A binder that covers a patch of protein surface must fit its nonpolar side chains closely while compensating for the water it strips from nearby polar groups. The site considered here, on a DUF3168 domain-containing protein from Pseudonocardiaceae, posed both demands, since it spanned helix, strand and loop and mixed hydrocarbon side chains with exposed amides. The binder was a nanobody (VHH). All structures and binding outcomes below were predicted computationally, and none was measured.

Target sequence: MRTVSEAAQQIETALKTVDKLRLYQLDDDDIDPPGLVLGPPQLTWDGYGPAPTTATFLVFLVVAVDERALERLWQFVGPVAAALDTVQDAVVQSADPGAYPAGSQNLPCYSLSVEVSL

Starting nanobody: QVQLVESGGGLVQTGGSLRLSCAASGRTGSIYATGWFRQAPGKEREFVSSISLDGSIIFYANSVKGRFTISRDNAKNTVYLQMNSLKAEDTAVYYCAATTKPSFFILLRGLYDYWGQGTQVTVSS

Predicted complex (target, then binder):
């Protein structure tokens, strides 16, 4: 059994092992792609008690705006998912294409959904 | 069934500004996104900027970020590219393009099926 904070820290630690991808905070405006951003989790309760039982995190993989953006995303999505798979009782549920807001523009991204049992 | 006409090109000194317009006609209700591309002599056409119809997705090439601004006026079916702090490297024919295909990746040249004729931008010292 772990807290939401402990799960977030374990995910951050795993993400920091991915070569060539710097981990940013959600409120960072100065992202130098490629990089990773860890979003806050959705929390769910599927039992009795005050503590949540599941946290579903969003991990944003962002790349530079150029013609090879999709190639770069596909290059990195596997390694990111593999790093997340090392976290105890964590399951990568999906990776969805998207456009990550970064100041006055967007960055091409995949949003990985990671479900963690707490 | 979508026609695009660029305007606003011309000669300008380094550090100057220009505003390009891309006026759309025909089946404009089918447009999902509009993009600007440019081609300098002897170079391949390259991405500059793009905007989705509702304005929720905007991309800038790294070489123009902070200097160029894309915007839209839906009442006029027109997309603008405001170009500030122009450099000699910005000299090119600028092309407007449109796609009817929904996608998050409106930076990709292959997405665009409709193209304008181009407008020349020349930046001199």
């Amino acid at each position: 059994m772990r807290t939401v904070s402990e799960a977030a820290q374990q995910i951050e630690t795993a993400l920091k092992t991915v070569d060539k991808l710097r981990l940013y905070q959600l409120d960072d405006d100065d992202i130098d792609p490629p990089g990773l951003v860890l979003g806050p989790p959705q929390l769910t309760w599927d039992g009795y008690g005050p503590a949540p039982t599941t946290a579903t995190f969003l991990v944003f993989l962002v790349v530079a705006v150029d013609e090879r953006a999709l190639e770069r995303l596909w290059q990195f999505v596997g390694p990111v998912a593999a790093a997340l798979d090392t976290v105890q009782d964590a399951v990568v549920q999906s990776a969805d294409p998207g456009a990550y807001p970064a100041g006055s523009q967007n960055l091409p991204c995949y949003s990985l959904s990671v479900e963690v049992s707490l | 069934q979508v026609q695009l006409v660029e305007s606003g090109g011309g000669l300008v000194q380094t550090g100057g500004s220009l505003r390009l317009s891309c006026a759309a006609s025909g089946r404009t209700g089918s447009i999902y996104a509009t993009g600007w591309f440019r081609q300098a002599p002897g170079k391949e056409r390259e991405f500059v900027s793009s905007i989705s119809l509702d304005g929720s997705i905007i991309f800038y090439a790294n070489s123009v970020k902070g200097r160029f601004t894309i915007s839209r006026d839906n009442a006029k079916n027109t997309v603008y590219l405001q170009m500030n702090s122009l450099k000699a490297e910005d000299t090119a024919v600028y092309y407007c393009a449109a796609t009817t295909k929904p996608s998050f990746f409106i930076l990709l040249r292959g997405l665009y099926d409709y193209w304008g004729q181009g407008t020349q931008v020349t930046v001199s010292s």

Residues are numbered sequentially along each chain, not by an antibody scheme. In the starting model, the nanobody's CDR2 and adjacent framework lay against the target's Val65, Ala99 and the strand from Gln105 to Pro108. CDR3 reached Pro97, Gly98, Pro108 and the region from Val65 to Leu73, where nanobody Arg109 formed a salt bridge with target Glu67. Every substitution was made in the nanobody, and each mutant was built from and compared with the best design so far, the incumbent.

## Mutant 1: I58L and L107V

Ile58 in CDR2 hydrogen-bonded through its backbone to target Asn106, while Leu107 in CDR3 rested against target Val65, Asp66 and Pro108. With both replaced, the mutant ranked far lower, and the starting design remained the incumbent. No reliable binding pose emerged. Valine may have been too short at 107, or the shifted branch at 58 may have disturbed the backbone pairing, but the effects could not be separated.

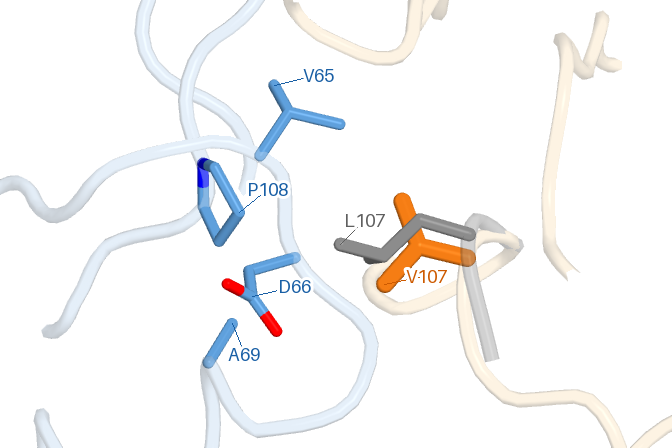
L107V beside target Val65, Asp66, Ala69 and Pro108, with the old side chain in gray, the new one in orange and target residues in blue. Dashes in these pictures mark polar contacts in a single prediction; the text goes by what most predictions agree on, which may be fewer bonds.

## Mutant 2: F105W

Phe105 in CDR3 lay among the target's helical Leu70 and Leu73 and its strand residues Pro97 and Pro108. Predicted affinity decreased sharply with tryptophan, which was not retained. The complex could not be modelled with confidence, leaving no contacts to interpret. Possibly the larger indole was hard to accommodate with the rest of the nanobody unchanged.

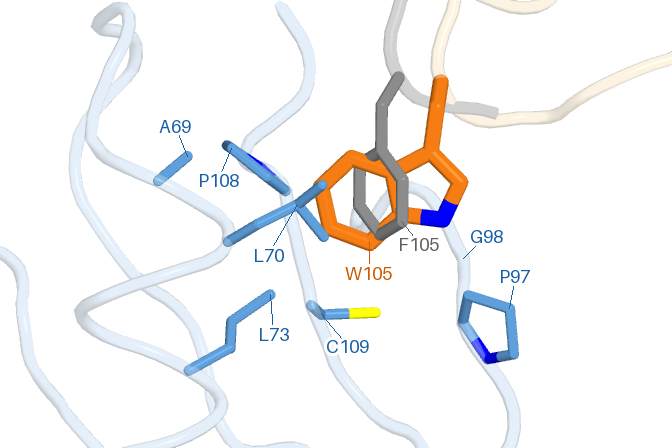
F105W with target Leu70, Leu73, Pro97, Gly98, Pro108 and Cys109.

## Mutant 3: F59M

The ring of Phe59 in CDR2 touched target Val65, Asn106, Leu107 and Pro108. The methionine mutant ranked higher and became the incumbent. Met59 kept these contacts except the one with target Leu107, so the gain did not come from reaching more residues. A flexible, unbranched chain may have followed this strand surface more comfortably than a rigid ring.

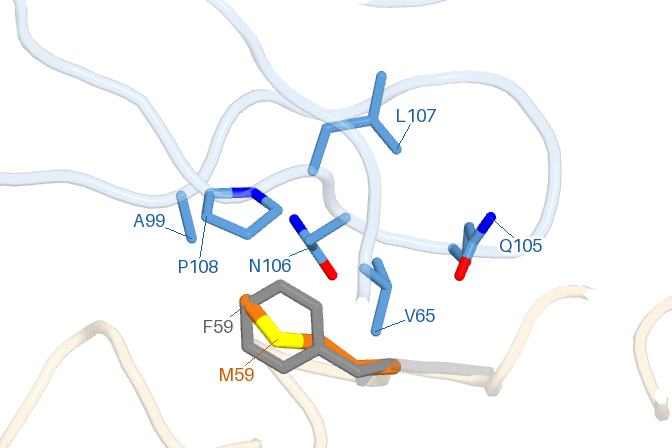
F59M with target Val65, Ala99 and Gln105 through Pro108.

## Mutant 4: F105W and R109L

Tryptophan again replaced Phe105, which contacted target Leu70, Leu73, Pro97 and Pro108. Leucine replaced Arg109 in CDR3, which in the incumbent no longer held its salt bridge or any other persistent target contact. The pair brought a large decrease in predicted affinity and was discarded. Once more there was no dependable pose, so Met59 and Leu109 together had evidently not been enough to accommodate the indole.

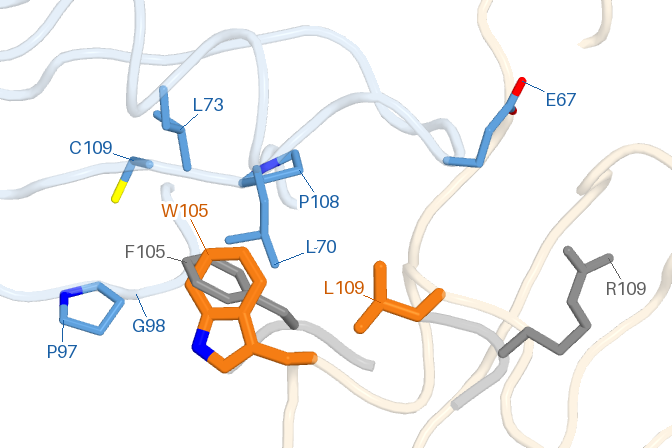
F105W and R109L with target Glu67, Leu70, Leu73, Pro97, Gly98, Pro108 and Cys109.

## Mutant 5: F105W and L107F

Here the replacement of Phe105, between the target's helical leucines and strand prolines, was combined with that of nanobody Leu107, which touched target Val65, Asp66 and Pro108. This mutant ranked far higher, and both substitutions were carried forward.

Trp105 preserved the phenylalanine's contacts, extended to target Tyr110 and hydrogen-bonded to the backbone of target Gly98 and Cys109. Phe107 kept Val65 and Pro108, exchanging Asp66 for the target's helical Ala69 and Leu70. Framework Asn62 also gained a backbone hydrogen bond with the backbone of target Val65. An indole offers a broad nonpolar face and an NH donor, which suits a hydrophobic site bordered by backbone carbonyls. Given the earlier tryptophan mutants, Phe107 may have helped to seat it, but L107F was never tested alone and the gain belonged to the pair.

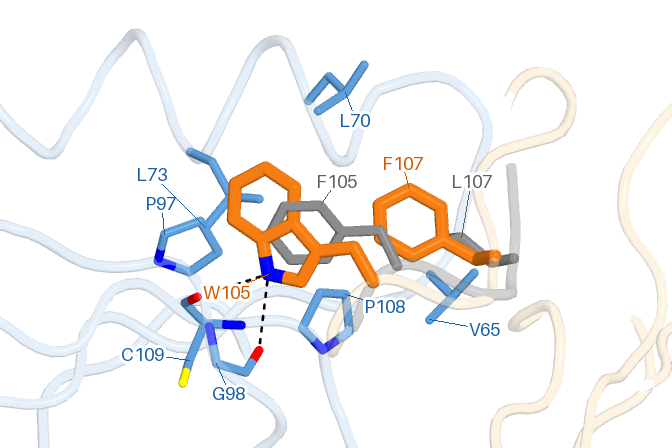
F105W and L107F with target Val65, Leu70, Leu73, Pro97, Gly98, Pro108 and Cys109.

## Mutant 6: F104Q

Phe104 in CDR3 covered target Pro97, Gly98 and Ala99. With glutamine there, predicted affinity increased, giving a new incumbent. Gln104 still touched Pro97 and Gly98 but not Ala99. Elsewhere, framework Lys65 came against target Gln105, while nanobody Phe107 and Leu108 drew back from target Leu70. These shifts did not clearly explain the gain, although a polar side chain might have been better suited to a partly exposed position.

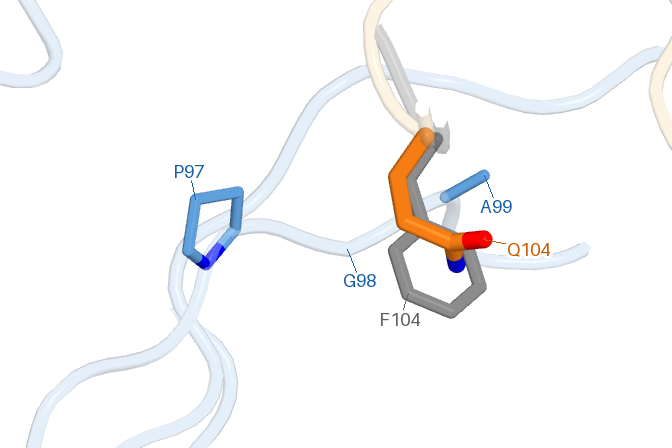
F104Q with target Pro97, Gly98 and Ala99.

## Mutant 7: Q104L and F107Y

Leucine replaced Gln104, which lay on target Pro97 and Gly98, and tyrosine replaced Phe107, which lay on target Val65, Ala69 and Pro108. The result fell far below the incumbent in rank, and neither substitution was kept. Both new residues retained their predecessors' contacts, Tyr107 added target Asp66, and Met59 touched target Val65. However, Trp105 lost its hydrogen bonds to target Gly98 and Cys109, and Asn62 lost its bond to Val65. The cost therefore seemed to arise away from the substituted positions, though this mutant could not show which substitution was responsible.

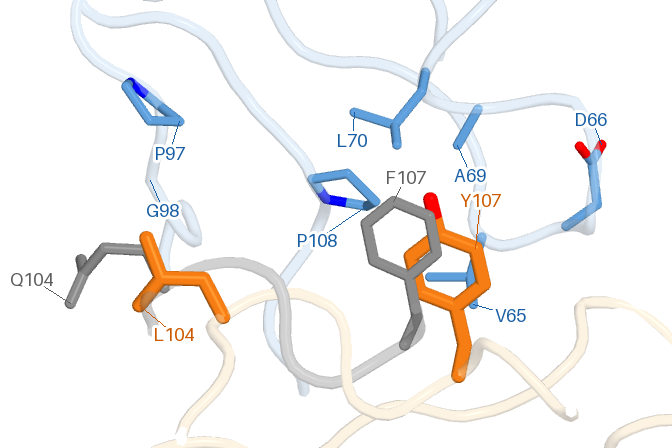
Q104L and F107Y with target Val65, Asp66, Ala69, Leu70, Pro97, Gly98 and Pro108.

## Mutant 8: W105Y

Trp105 contacted target Leu70, Leu73, Pro97, Pro108 and Tyr110 and hydrogen-bonded to the backbone of Gly98 and Cys109. Tyrosine caused a steep decrease in predicted affinity, so tryptophan stayed. Tyr105 kept the leucines, the prolines and the bond to Cys109, but lost target Tyr110 and the bond to Gly98. New contacts from nanobody Met59 to target Val65 and from Leu108 to target Leu70 did not compensate. A phenol probably could not reproduce the indole's breadth and donor geometry.

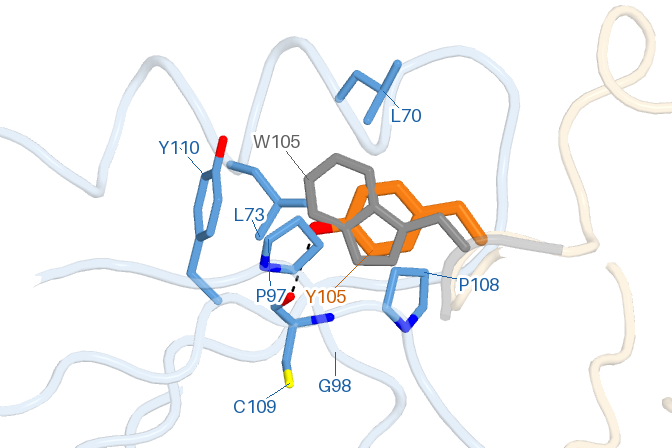
W105Y with target Leu70, Leu73, Pro97, Gly98, Pro108, Cys109 and Tyr110.

## Mutant 9: F107Y

This mutant added only a hydroxyl to Phe107, the ring against target Val65, Ala69 and Pro108. It ranked far lower and was set aside. Tyr107 touched the same residues and Met59 gained target Val65, but Trp105 lost target Pro108 and its bond to Cys109, and Gln104 lost target Pro97. The hydroxyl may have fitted this nonpolar patch poorly and displaced the neighboring part of CDR3. F107Y alone could thus have accounted for mutant 7, leaving the effect of Q104L unresolved.

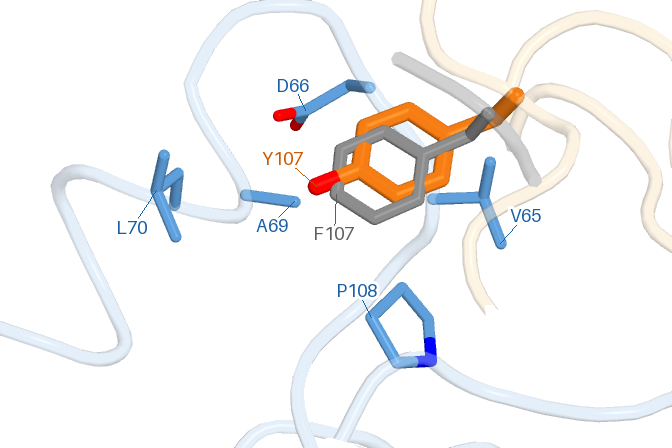
F107Y with target Val65, Asp66, Ala69, Leu70 and Pro108.

## Mutant 10: R109L and G110Y

Neither Arg109 nor Gly110 in CDR3 made lasting contact with the target. Replacing them left predicted affinity essentially unchanged, and the incumbent stood. The new leucine and tyrosine also failed to engage the target, which probably explained why such large changes in charge and size mattered so little.

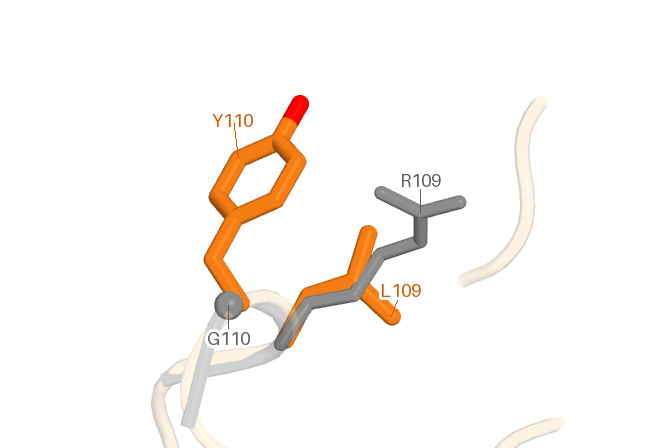
R109L and G110Y, with no target residue near enough to be drawn.

## Mutant 11: L108F

Leu108 in CDR3 only grazed target Leu70. The phenylalanine mutant ranked lower, and leucine was retained. Phe108 did settle against Leu70, so the contacts did not explain the decline. The ring's bulk may have carried a cost within the loop.

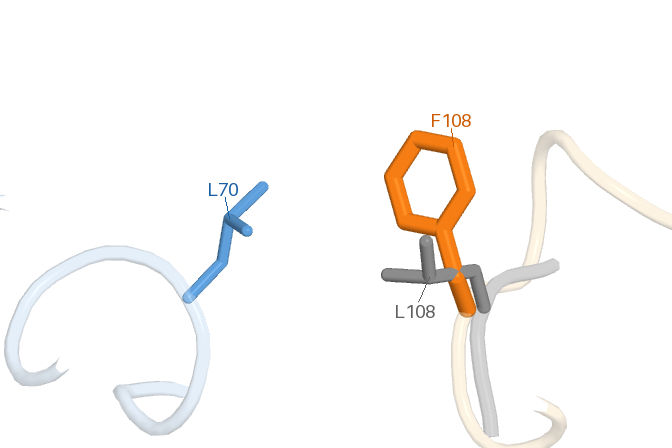
L108F with target Leu70.

## Mutant 12: M59L

In the incumbent, Met59 lay against target Ala99, Asn106 and Pro108. Predicted affinity decreased greatly with leucine, and methionine remained. No credible pose was obtained. Because both methionine and phenylalanine had supported a pose, hydrophobicity alone seemed insufficient, and leucine's shorter, forked side chain may have had the wrong shape.

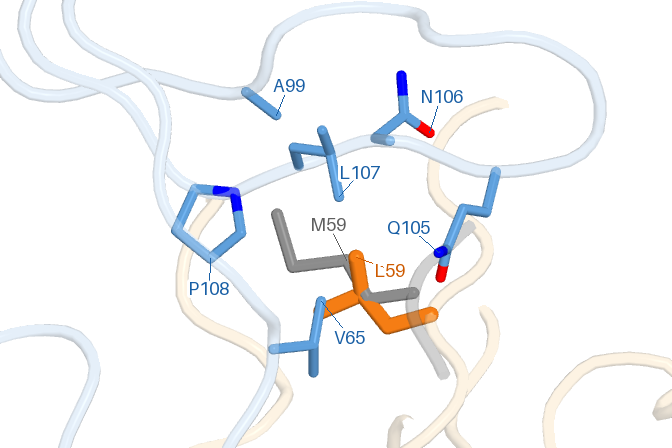
M59L with target Val65, Ala99 and Gln105 through Pro108.

## Mutant 13: W105M

Methionine replaced Trp105, which bridged the target's helical leucines and strand residues and hydrogen-bonded to the backbone of Gly98 and Cys109. The mutant ranked far beneath the incumbent and was dropped. Met105 touched only target Pro97. Gln104 lost Pro97 and Lys65 lost target Gln105, although Met59 and Leu108 gained target Val65 and Leu70, respectively. A slender chain with neither ring nor donor apparently could not fill this site.

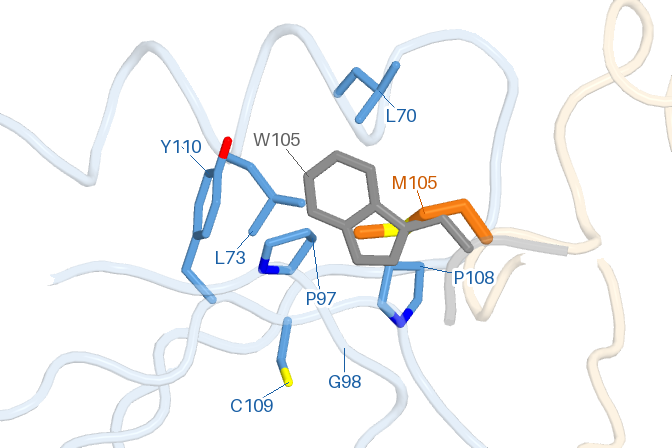
W105M with target Leu70, Leu73, Pro97, Gly98, Pro108, Cys109 and Tyr110.

## Mutant 14: I58V and F107L

Ile58, hydrogen-bonded through its backbone to target Asn106, was shortened to valine, and Phe107, on target Val65, Ala69 and Pro108, reverted to leucine. Predicted affinity decreased, and the incumbent was kept. Val58 preserved the backbone bonding and Met59 gained Val65, whereas Leu107 did not reach Ala69. That shortfall was a plausible cause, but a contribution from I58V could not be excluded. A pose persisted, so Trp105 did not strictly require Phe107 in this background.

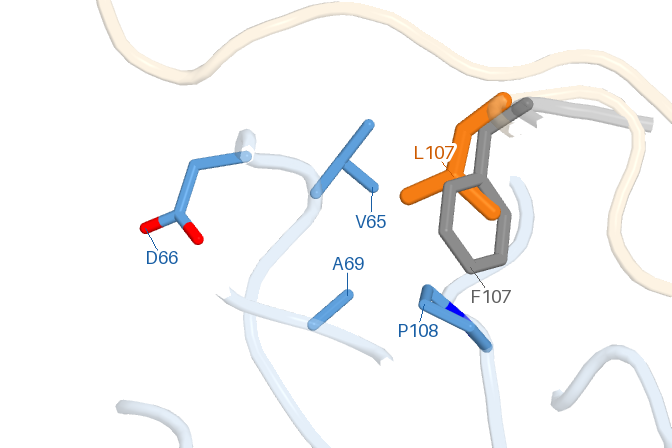
F107L with target Val65, Asp66, Ala69 and Pro108.

## Mutant 15: I57L

Ile57 in CDR2 touched target Ala99 and Asn106. Its isomer leucine ranked about level with the incumbent and was not adopted. Leu57 kept Asn106 but lost Ala99, suggesting that the latter contact contributed little.

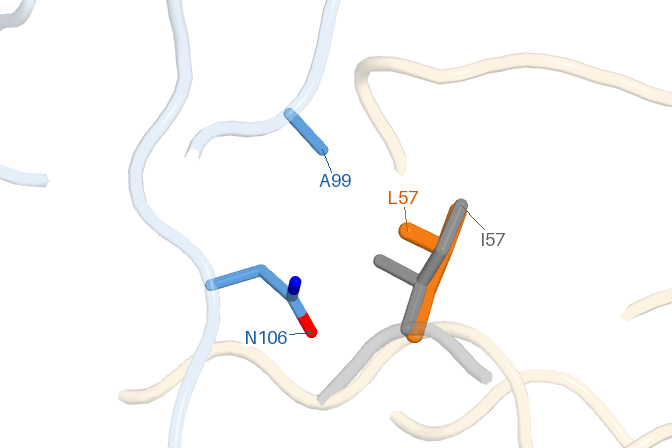
I57L with target Ala99 and Asn106.

## The best design and its interface

Mutant 6 was the best design overall. Carrying F59M, F104Q, F105W and L107F, it ranked far higher than the starting nanobody and had a confidently predicted interface.

Final nanobody: QVQLVESGGGLVQTGGSLRLSCAASGRTGSIYATGWFRQAPGKEREFVSSISLDGSIIMYANSVKGRFTISRDNAKNTVYLQMNSLKAEDTAVYYCAATTKPSQWIFLRGLYDYWGQGTQVTVSS

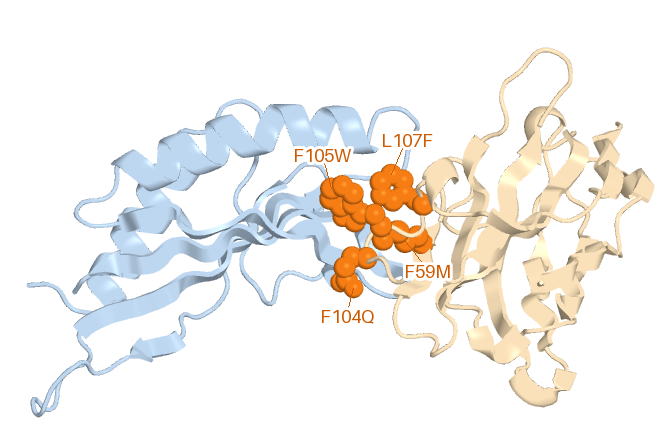
The final complex, with the target in pale blue, the nanobody in pale orange and the side chains that differ from the start as orange spheres.

Against this target, the predictions favored a pair of CDR3 aromatics. Tryptophan at nanobody position 105 spanned target Leu70, Leu73, Pro97, Pro108 and Tyr110 while hydrogen-bonding to the strand backbone, and phenylalanine at 107 covered target Val65, Ala69 and Pro108. The two were best introduced together, since tryptophan had ranked far lower when first tried beside the original leucine. Along the target's Gln105 to Pro108 strand, the models favored flexible methionine at nanobody position 59, flanked by backbone hydrogen bonds from Ile58 and Tyr60, while framework Phe47 and Asn62 engaged target Val65. Polar glutamine was preferred to phenylalanine at nanobody position 104.

The predictions disfavored tyrosine or methionine at nanobody position 105, a hydroxyl on the ring at 107, leucine at 59 and phenylalanine at 108, and were largely indifferent to the substitutions tried at 57, 109 and 110. Added bulk or contact was not enough in itself, and the favored side chains were those that fitted their own patch while leaving Trp105 seated between helix and strands.